Q: A phenylalanine sits on a strand of this target, an LPS glycosyltransferase from Strongyloidea, facing a 74-residue minibinder. What happens as the binder changes around it?

Target: MYFSRIWQDVVRLGLSRVIVFEDDLRFTDDGLERIKEALEDLDGSKMEWDLIYLGRKKQADQEETWVPQHRHLSTVGYSYWTLGYILSNEGARRLLDAKPLEVLLPVDEYLPIMFDKHPNKVWSSFFPVRNLRAFTLYPLTVFPQRYTHEEGYVSDTEDSPVVAEDVVGKKPSKDEL

Starting binder: EEFDIKKYNSDDPLVIVVRFTDKDDAYKLLKEIAKVFSSQLFVVYLYDEDKGKYKRVLLKFDEKTNEIIEIEED

Modelled complex:
């Protein structure tokens, strides 16, 4: 599993923080500058953090609120499609210390368990220490390339009544039918 | 000599880890990233289809040549 390899490298090489991207993605026009500004705000505020989502799909109707003193950060609930994130050295250590390879869950399920927002209580119980301090960039900066071809609708919808990528979950998984 | 990651980091020590199957696509994305995060070291995991696993490659953007250059680990 390449996720644990990345986290191991963060710890082994003593990296203070990393940005992780997957392939086949795009940035919003100002996305990279907003990432840089978010890091500046984190450094200035000295808020404790482990992981910042850059690209994800909101999976549940959990409340997500602006983080004071941080221009581009929101709290984060159960999310899927881990497309990009910032990870601190301590975040990588917390993710490895829970021994994720002993319980073979996808990363999309593992991360929300570790920041204690996953709705599945049975899966969450495999990880009694759920101490990841996670947040998300808002609006998101990283999207899949295919989503880009449906273009315009996403980048211009910051104030849109499309609150939600509420299409998260059910509709993309129509294969259950 | 052993790899010293601090030699290539700036005041903002971001190591951008990117997973790709196509080196040309990786270079294009890294050039875009380098416009904002210049002087960053890139740790790239390229998929080797022949071996069925990822190979770690260290890359850096060279502002003077406007090219992505490879850095050897060992």
């Amino acid at each position: 599993m390449y996720f644990s390899r990345i986290w191991q490298d963060v710890v082994r090489l003593g990296l203070s923080r990393v940005i992780v991207f997957e392939d086949d993605l795009r940035f919003t026009d100002d996305g990279l500058e907003r990432i840089k500004e978010a890091l500046e705000d984190l450094d200035g505020s000295k808020m404790e953090w482990d992981l910042i989502y850059l690209g994800r799909k909101k999976q549940a109707d959990q409340e997500e609120t602006w983080v004071p003193q941080h221009r581009h950060l929101s709290t984060v609930g159960y999310s899927y499609w881990t497309l990009g994130y910032i990870l601190s050295n301590e975040g990588a250590r917390r993710l490895l210390d829970a021994k994720p390879l002993e319980v073979l869950l996808p990363v999309d399920e593992y991360l929300p368990i570790m920041f204690d927002k996953h709705p599945n209580k049975v899966w969450s119980s495999f990880f009694p220490v759920r101490n990841l301090r996670a947040f998300t960039l808002y609006p998101l900066t990283v999207f899949p390339q295919r989503y880009t071809h449906e273009e315009g609708y996403v980048s211009d919808t910051e104030d849109s009544p499309v609150v939600a990528e509420d299409v998260v979950g059910k509709k993309p998984s129509k294969d259950e039918l | 000599e052993e790899f010293d990651i601090k030699k290539y980091n700036s005041d903002d020590p971001l190591v951008i880890v990117v997973r790709f199957t196509d080196k040309d696509d990786a270079y294009k994305l890294l050039k875009e990233i380098a416009k904002v995060f210049s002087s960053q070291l890139f740790v790239v995991y390229l998929y080797d289809e022949d071996k069925g696993k990822y190979k770690r490659v260290l890359l850096k953007f060279d502002e003077k040549t406007n090219e992505i250059i490879e850095i050897e680990e060992d």

A: All structures and binding outcomes here are computed, not measured. Each variant is built on the best design so far, the reference, and compared with it. Substitutions are always in the binder.

Q: Is the I33M variant a better binder than the starting design?

A: No, they are predicted to be on par, so the reference stays. In the binder's first helix, methionine keeps isoleucine's contacts with target F21 and L32 but trades F27 for I19. This greasy patch seems to accept either side chain.

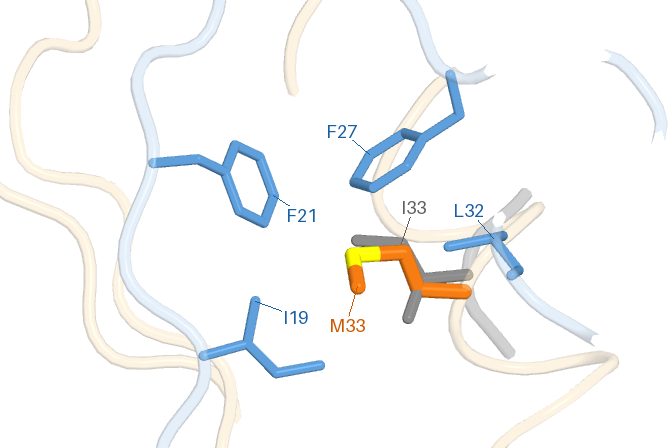
I33M beside target I19, F21, F27 and L32, with the old side chain gray, the new one orange and target residues blue. Dashes in these pictures mark polar contacts in a single prediction; only those that persist from model to model count as bonds in the text.

Q: Is binding enhanced by V15I/V18T/K23E?

A: Yes, predicted binding is enhanced, making this the reference. On the binder's first strand, I15 lies against target I19 and F21. Where valine only grazed target F21, T18 meets Y2 and E22 and forms backbone hydrogen bonds with F21 and D23. Binder E23 makes no lasting contact. The strands appear to pair in a new register, though no single substitution can be credited.

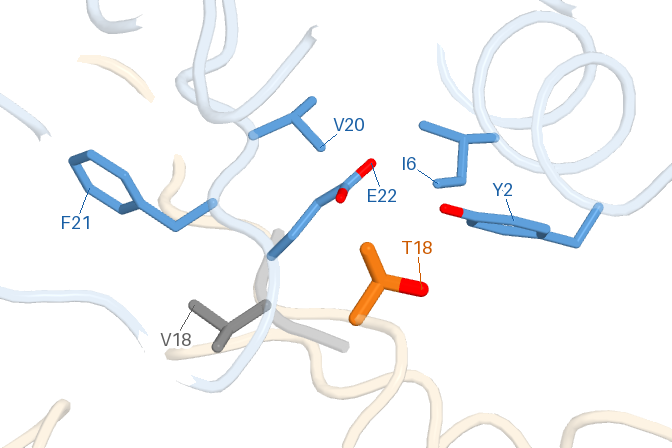
V18T beside target Y2, I6, V20, F21 and E22.

Q: Does P13F/R19Q/Y54A improve complementarity?

A: No, modelled binding worsens sharply. In the loops flanking the first strand, F13 loses proline's contact with target V18, and uncharged Q19 gives up arginine's salt bridge to target E22 and hydrogen bond to Y2. On the third strand, A54 no longer reaches target Y2. Any of these losses could contribute.

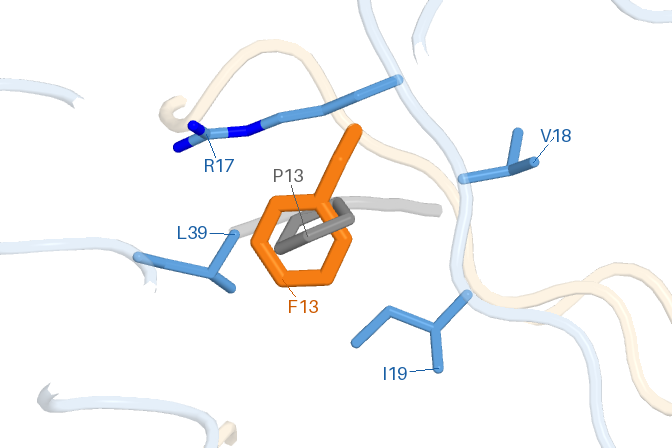
P13F beside target R17, V18, I19 and L39.

Q: How would you characterise I16L/F20T/Y45N?

A: Predicted binding is impaired. L16 keeps isoleucine's strand contacts, but T20 only brushes target D23, where phenylalanine rested. On the second strand, N45 loses tyrosine's contact with target I6 and hydrogen bond to D9. The smaller side chains probably lack the reach.

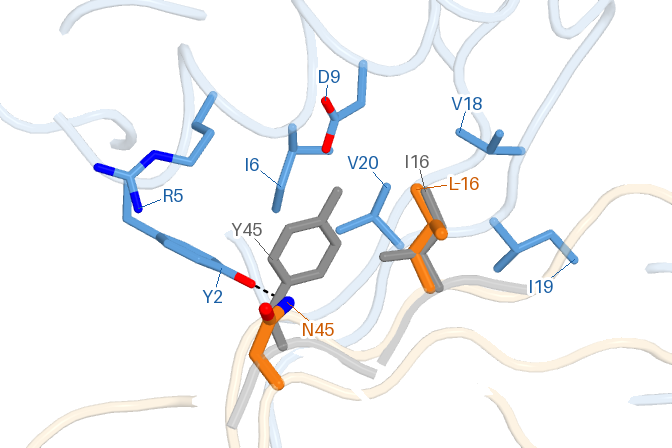
I16L and Y45N near target Y2, R5, I6, D9, V18, I19 and V20.

Q: Is L14I a better binder than the reference?

A: No, it is expected to be poorer. This first-strand residue keeps its backbone hydrogen bonds to target R17 and I19 but loses touch with L15, and binder D11 loses its hydrogen bond to target R17. Leucine and isoleucine are isomers, so shape presumably matters here.

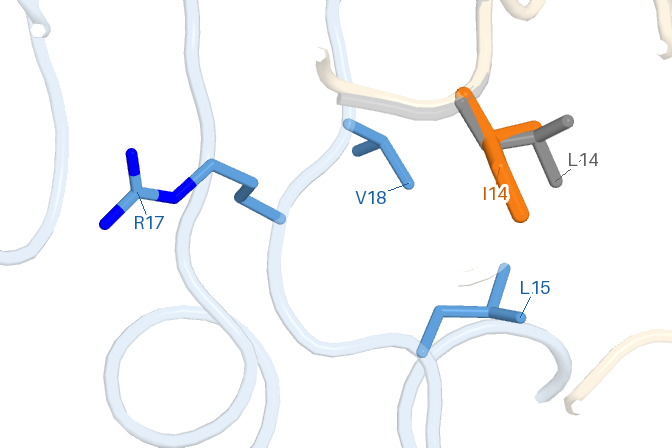
L14I beside target L15, R17 and V18.

Q: Does E32W/I33P/R56E enhance binding?

A: No, predicted binding is greatly diminished, and no reliable bound arrangement emerges. Previously, binder E32 and I33 covered target F27, I33 also met F21 and L32, and R56 formed a salt bridge with target D9. Proline may disrupt the helix, and glutamate could repel that aspartate, but both explanations are conjecture.

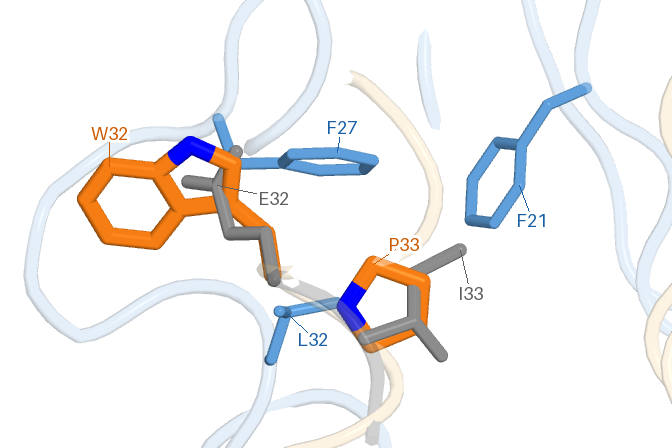
I33P and E32W near target F21, F27 and L32.

Q: Does D4T improve the fit?

A: Yes, modelled binding improves, and this becomes the reference. Neither residue at this loop position makes lasting contact with the target. The pose shifts: binder E2 gains a salt bridge to target R12, while binder D12 loses one to target K36. The effect seems indirect, and the contacts leave its cause unclear.

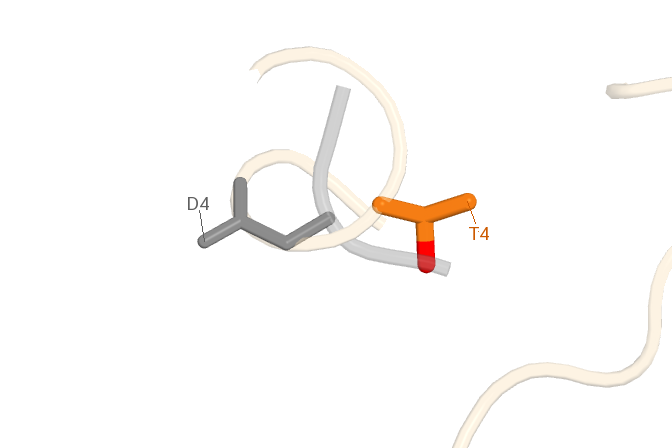
D4T, with no target residue close enough to draw.

Q: What is the outcome of E2A/N9W/P13Q?

A: Predicted binding is severely impaired. All lie in the binder's opening loop. A2 loses the salt bridge to target R12. W9 still touches target L15 but loses asparagine's hydrogen bonds to G14 and S16. Q13 lies against target R17 and I19 without the earlier backbone hydrogen bond to R17. The added bulk apparently cannot replace those polar links.

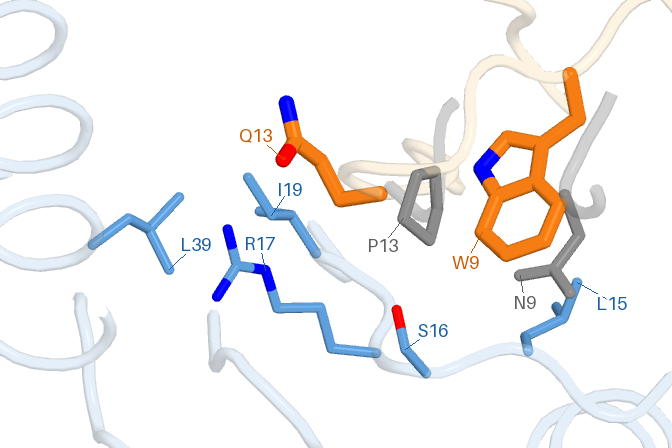
N9W and P13Q near target L15, S16, R17, I19 and L39, with the old binder laid onto the new pose.

Q: Is I5P/L14V/V57L a better binder than the reference?

A: Yes, it is predicted to be better and takes over. In the shifted pose, binder L14 lay against target R17, V18, I19 and L39. V14 instead touches L15 and pairs its backbone with R17 and I19. P5 gives up isoleucine's contacts with target L13 and L15, L57 stays off the interface, and binder D12 regains target K36. Restored strand pairing may help, though valine's role is not isolated.

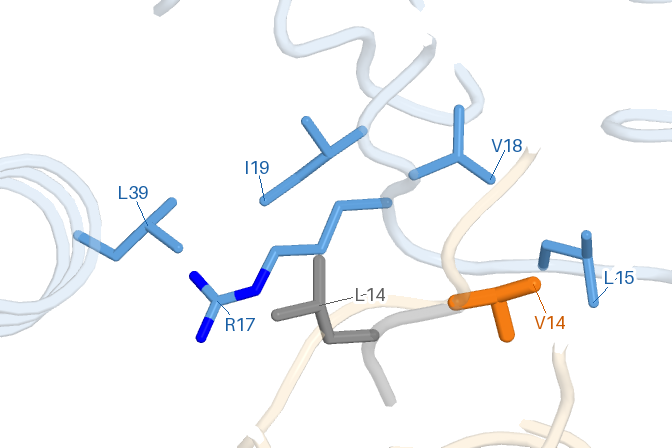
L14V beside target L15, R17, V18, I19 and L39.

Q: Is binding enhanced by I16V/R19G/Q40A?

A: No, computed binding is diminished. V16 preserves the strand contacts, and loop position 40 is off the interface either way. G19 loses arginine's salt bridges to target E22 and D23 and its hydrogen bond to the K174 backbone. Leaving that acidic pair unpartnered is the likeliest cost.

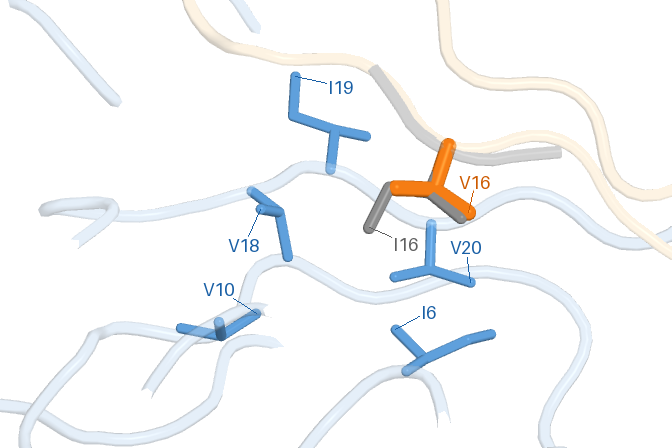
I16V beside target I6, V10, V18, I19 and V20.

Q: Does D11N/F37Q/Y45H improve complementarity?

A: No, predicted binding worsens greatly. N11 loses the backbone hydrogen bond to target R17. Just past the helix, F37 nestled among target I19, L32, I35 and K36, whereas Q37 retains only I19. H45 keeps target I6 but loses M1 and the hydrogen bond to D9. Polar glutamine seems ill suited to the largely hydrophobic pocket, though it may share the blame.

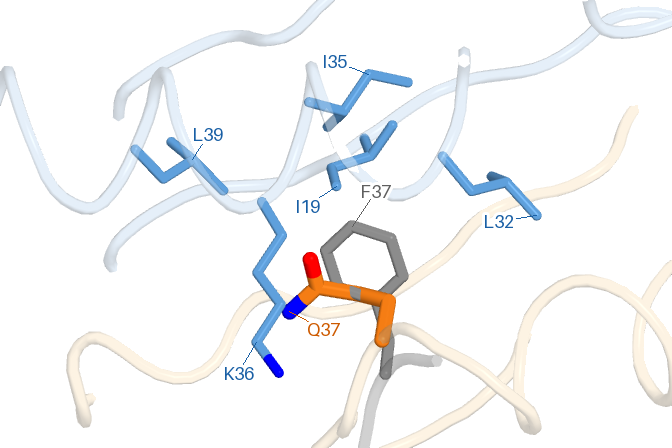
F37Q beside target I19, L32, I35, K36 and L39.

Q: How would you characterise Y27K?

A: Modelled binding is essentially unchanged, so the reference stays. Neither side chain at this helix position engages the target, which probably explains the tolerance.

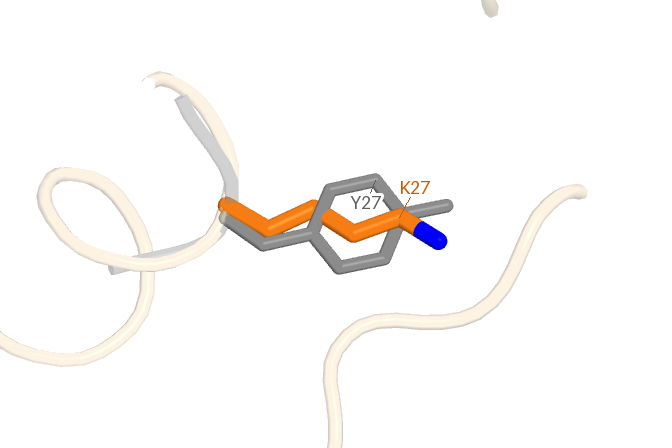
Y27K, with no target residue near enough to show.

Q: Is D12V/V14I/L41S a better binder than the reference?

A: No, it is expected to be much poorer. V12 cannot form aspartate's salt bridge to target K36. I14 adds contact with target V18 but loses backbone pairing with R17. On the second strand, S41 drops leucine's faint contact with target L13. The loop and the start of the first strand appear less well anchored.

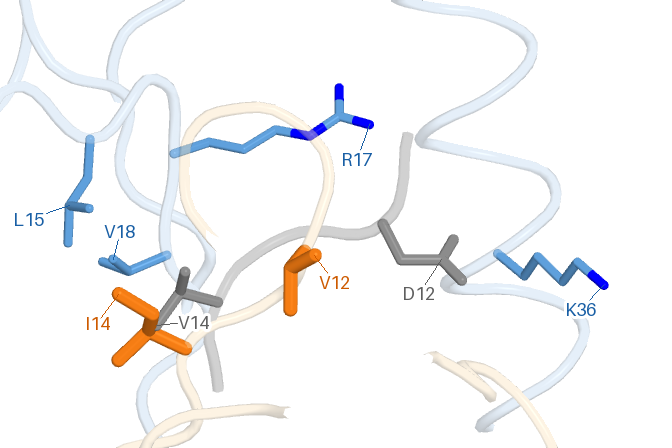
V14I and D12V near target L15, R17, V18 and K36.

Q: Does P13N/Y54S/R56Y enhance binding?

A: No, predicted binding is sharply diminished. N13 hydrogen-bonds to target R17 but abandons proline's contacts with V18, I19 and L39. S54 loses target M1, and Y56 loses the salt bridge to target D9. Removing arginine's positive charge from beside target R12 apparently does not compensate.

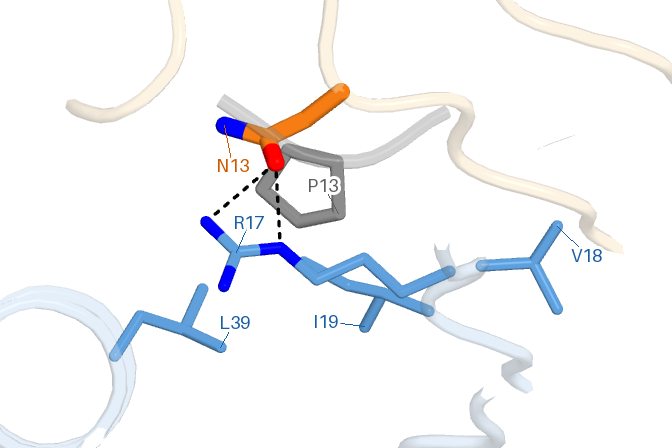
P13N beside target R17, V18, I19 and L39.

Q: Does T18I/L29D/I33Y improve the fit?

A: No, modelled binding worsens. I18 keeps its backbone pairing and adds target F3. In the helix, however, D29 loses leucine's contact with target F27, and Y33 loses target L32. A charge beside this hydrophobic patch plausibly outweighs any gain on the strand.

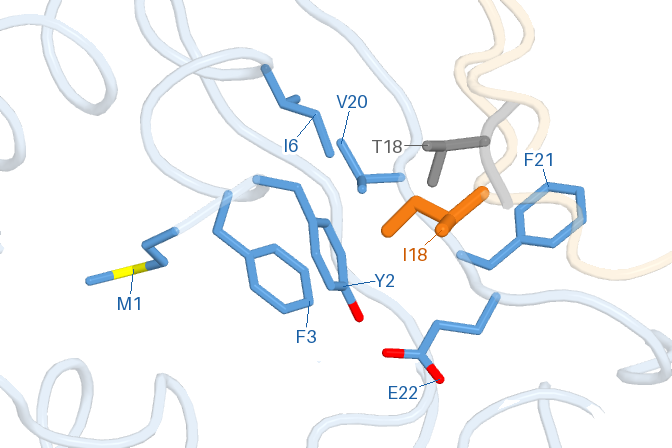
T18I beside target M1, Y2, F3, I6, V20, F21 and E22.

Q: Which design is best overall?

A: The one carrying D4T/I5P/L14V/V15I/V18T/K23E/V57L. It is predicted to bind far better than the start, with a confidently modelled interface.

Final binder: EEFTPKKYNSDDPVIIVTRFTDEDDAYKLLKEIAKVFSSQLFVVYLYDEDKGKYKRLLLKFDEKTNEIIEIEED

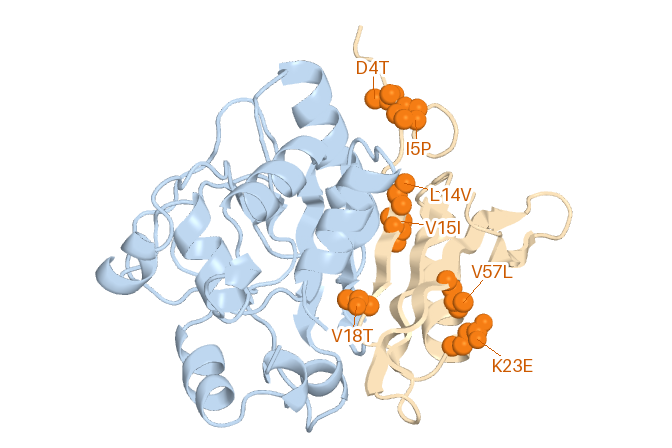
The final complex, with the target pale blue, the binder pale orange and side chains that differ from the start as orange spheres.

Q: What does this target want from a binder?

A: The predictions favor a strand whose backbone, at binder V14, I16 and T18, pairs with target R17, I19, F21 and D23. They favor hydrophobic side chains at binder 15, 29, 33 and 37, covering target I19, F21, F27 and L32, with methionine tolerated at 33. Binder P13 fits against target V18, I19 and L39.

Around that core, they favor arginine at binder 19 for target E22 and D23, aspartate at 12 for target K36, asparagine at 9 for target G14 and S16, and Y45 and R56 for target D9.

They argue against isoleucine at binder 14. More tentatively, since these changes came in groups, they disfavor replacing P13, breaking those salt bridges, shrinking the aromatics at 20, 45 and 54, putting proline in the helix, or facing the hydrophobic patch with polar residues.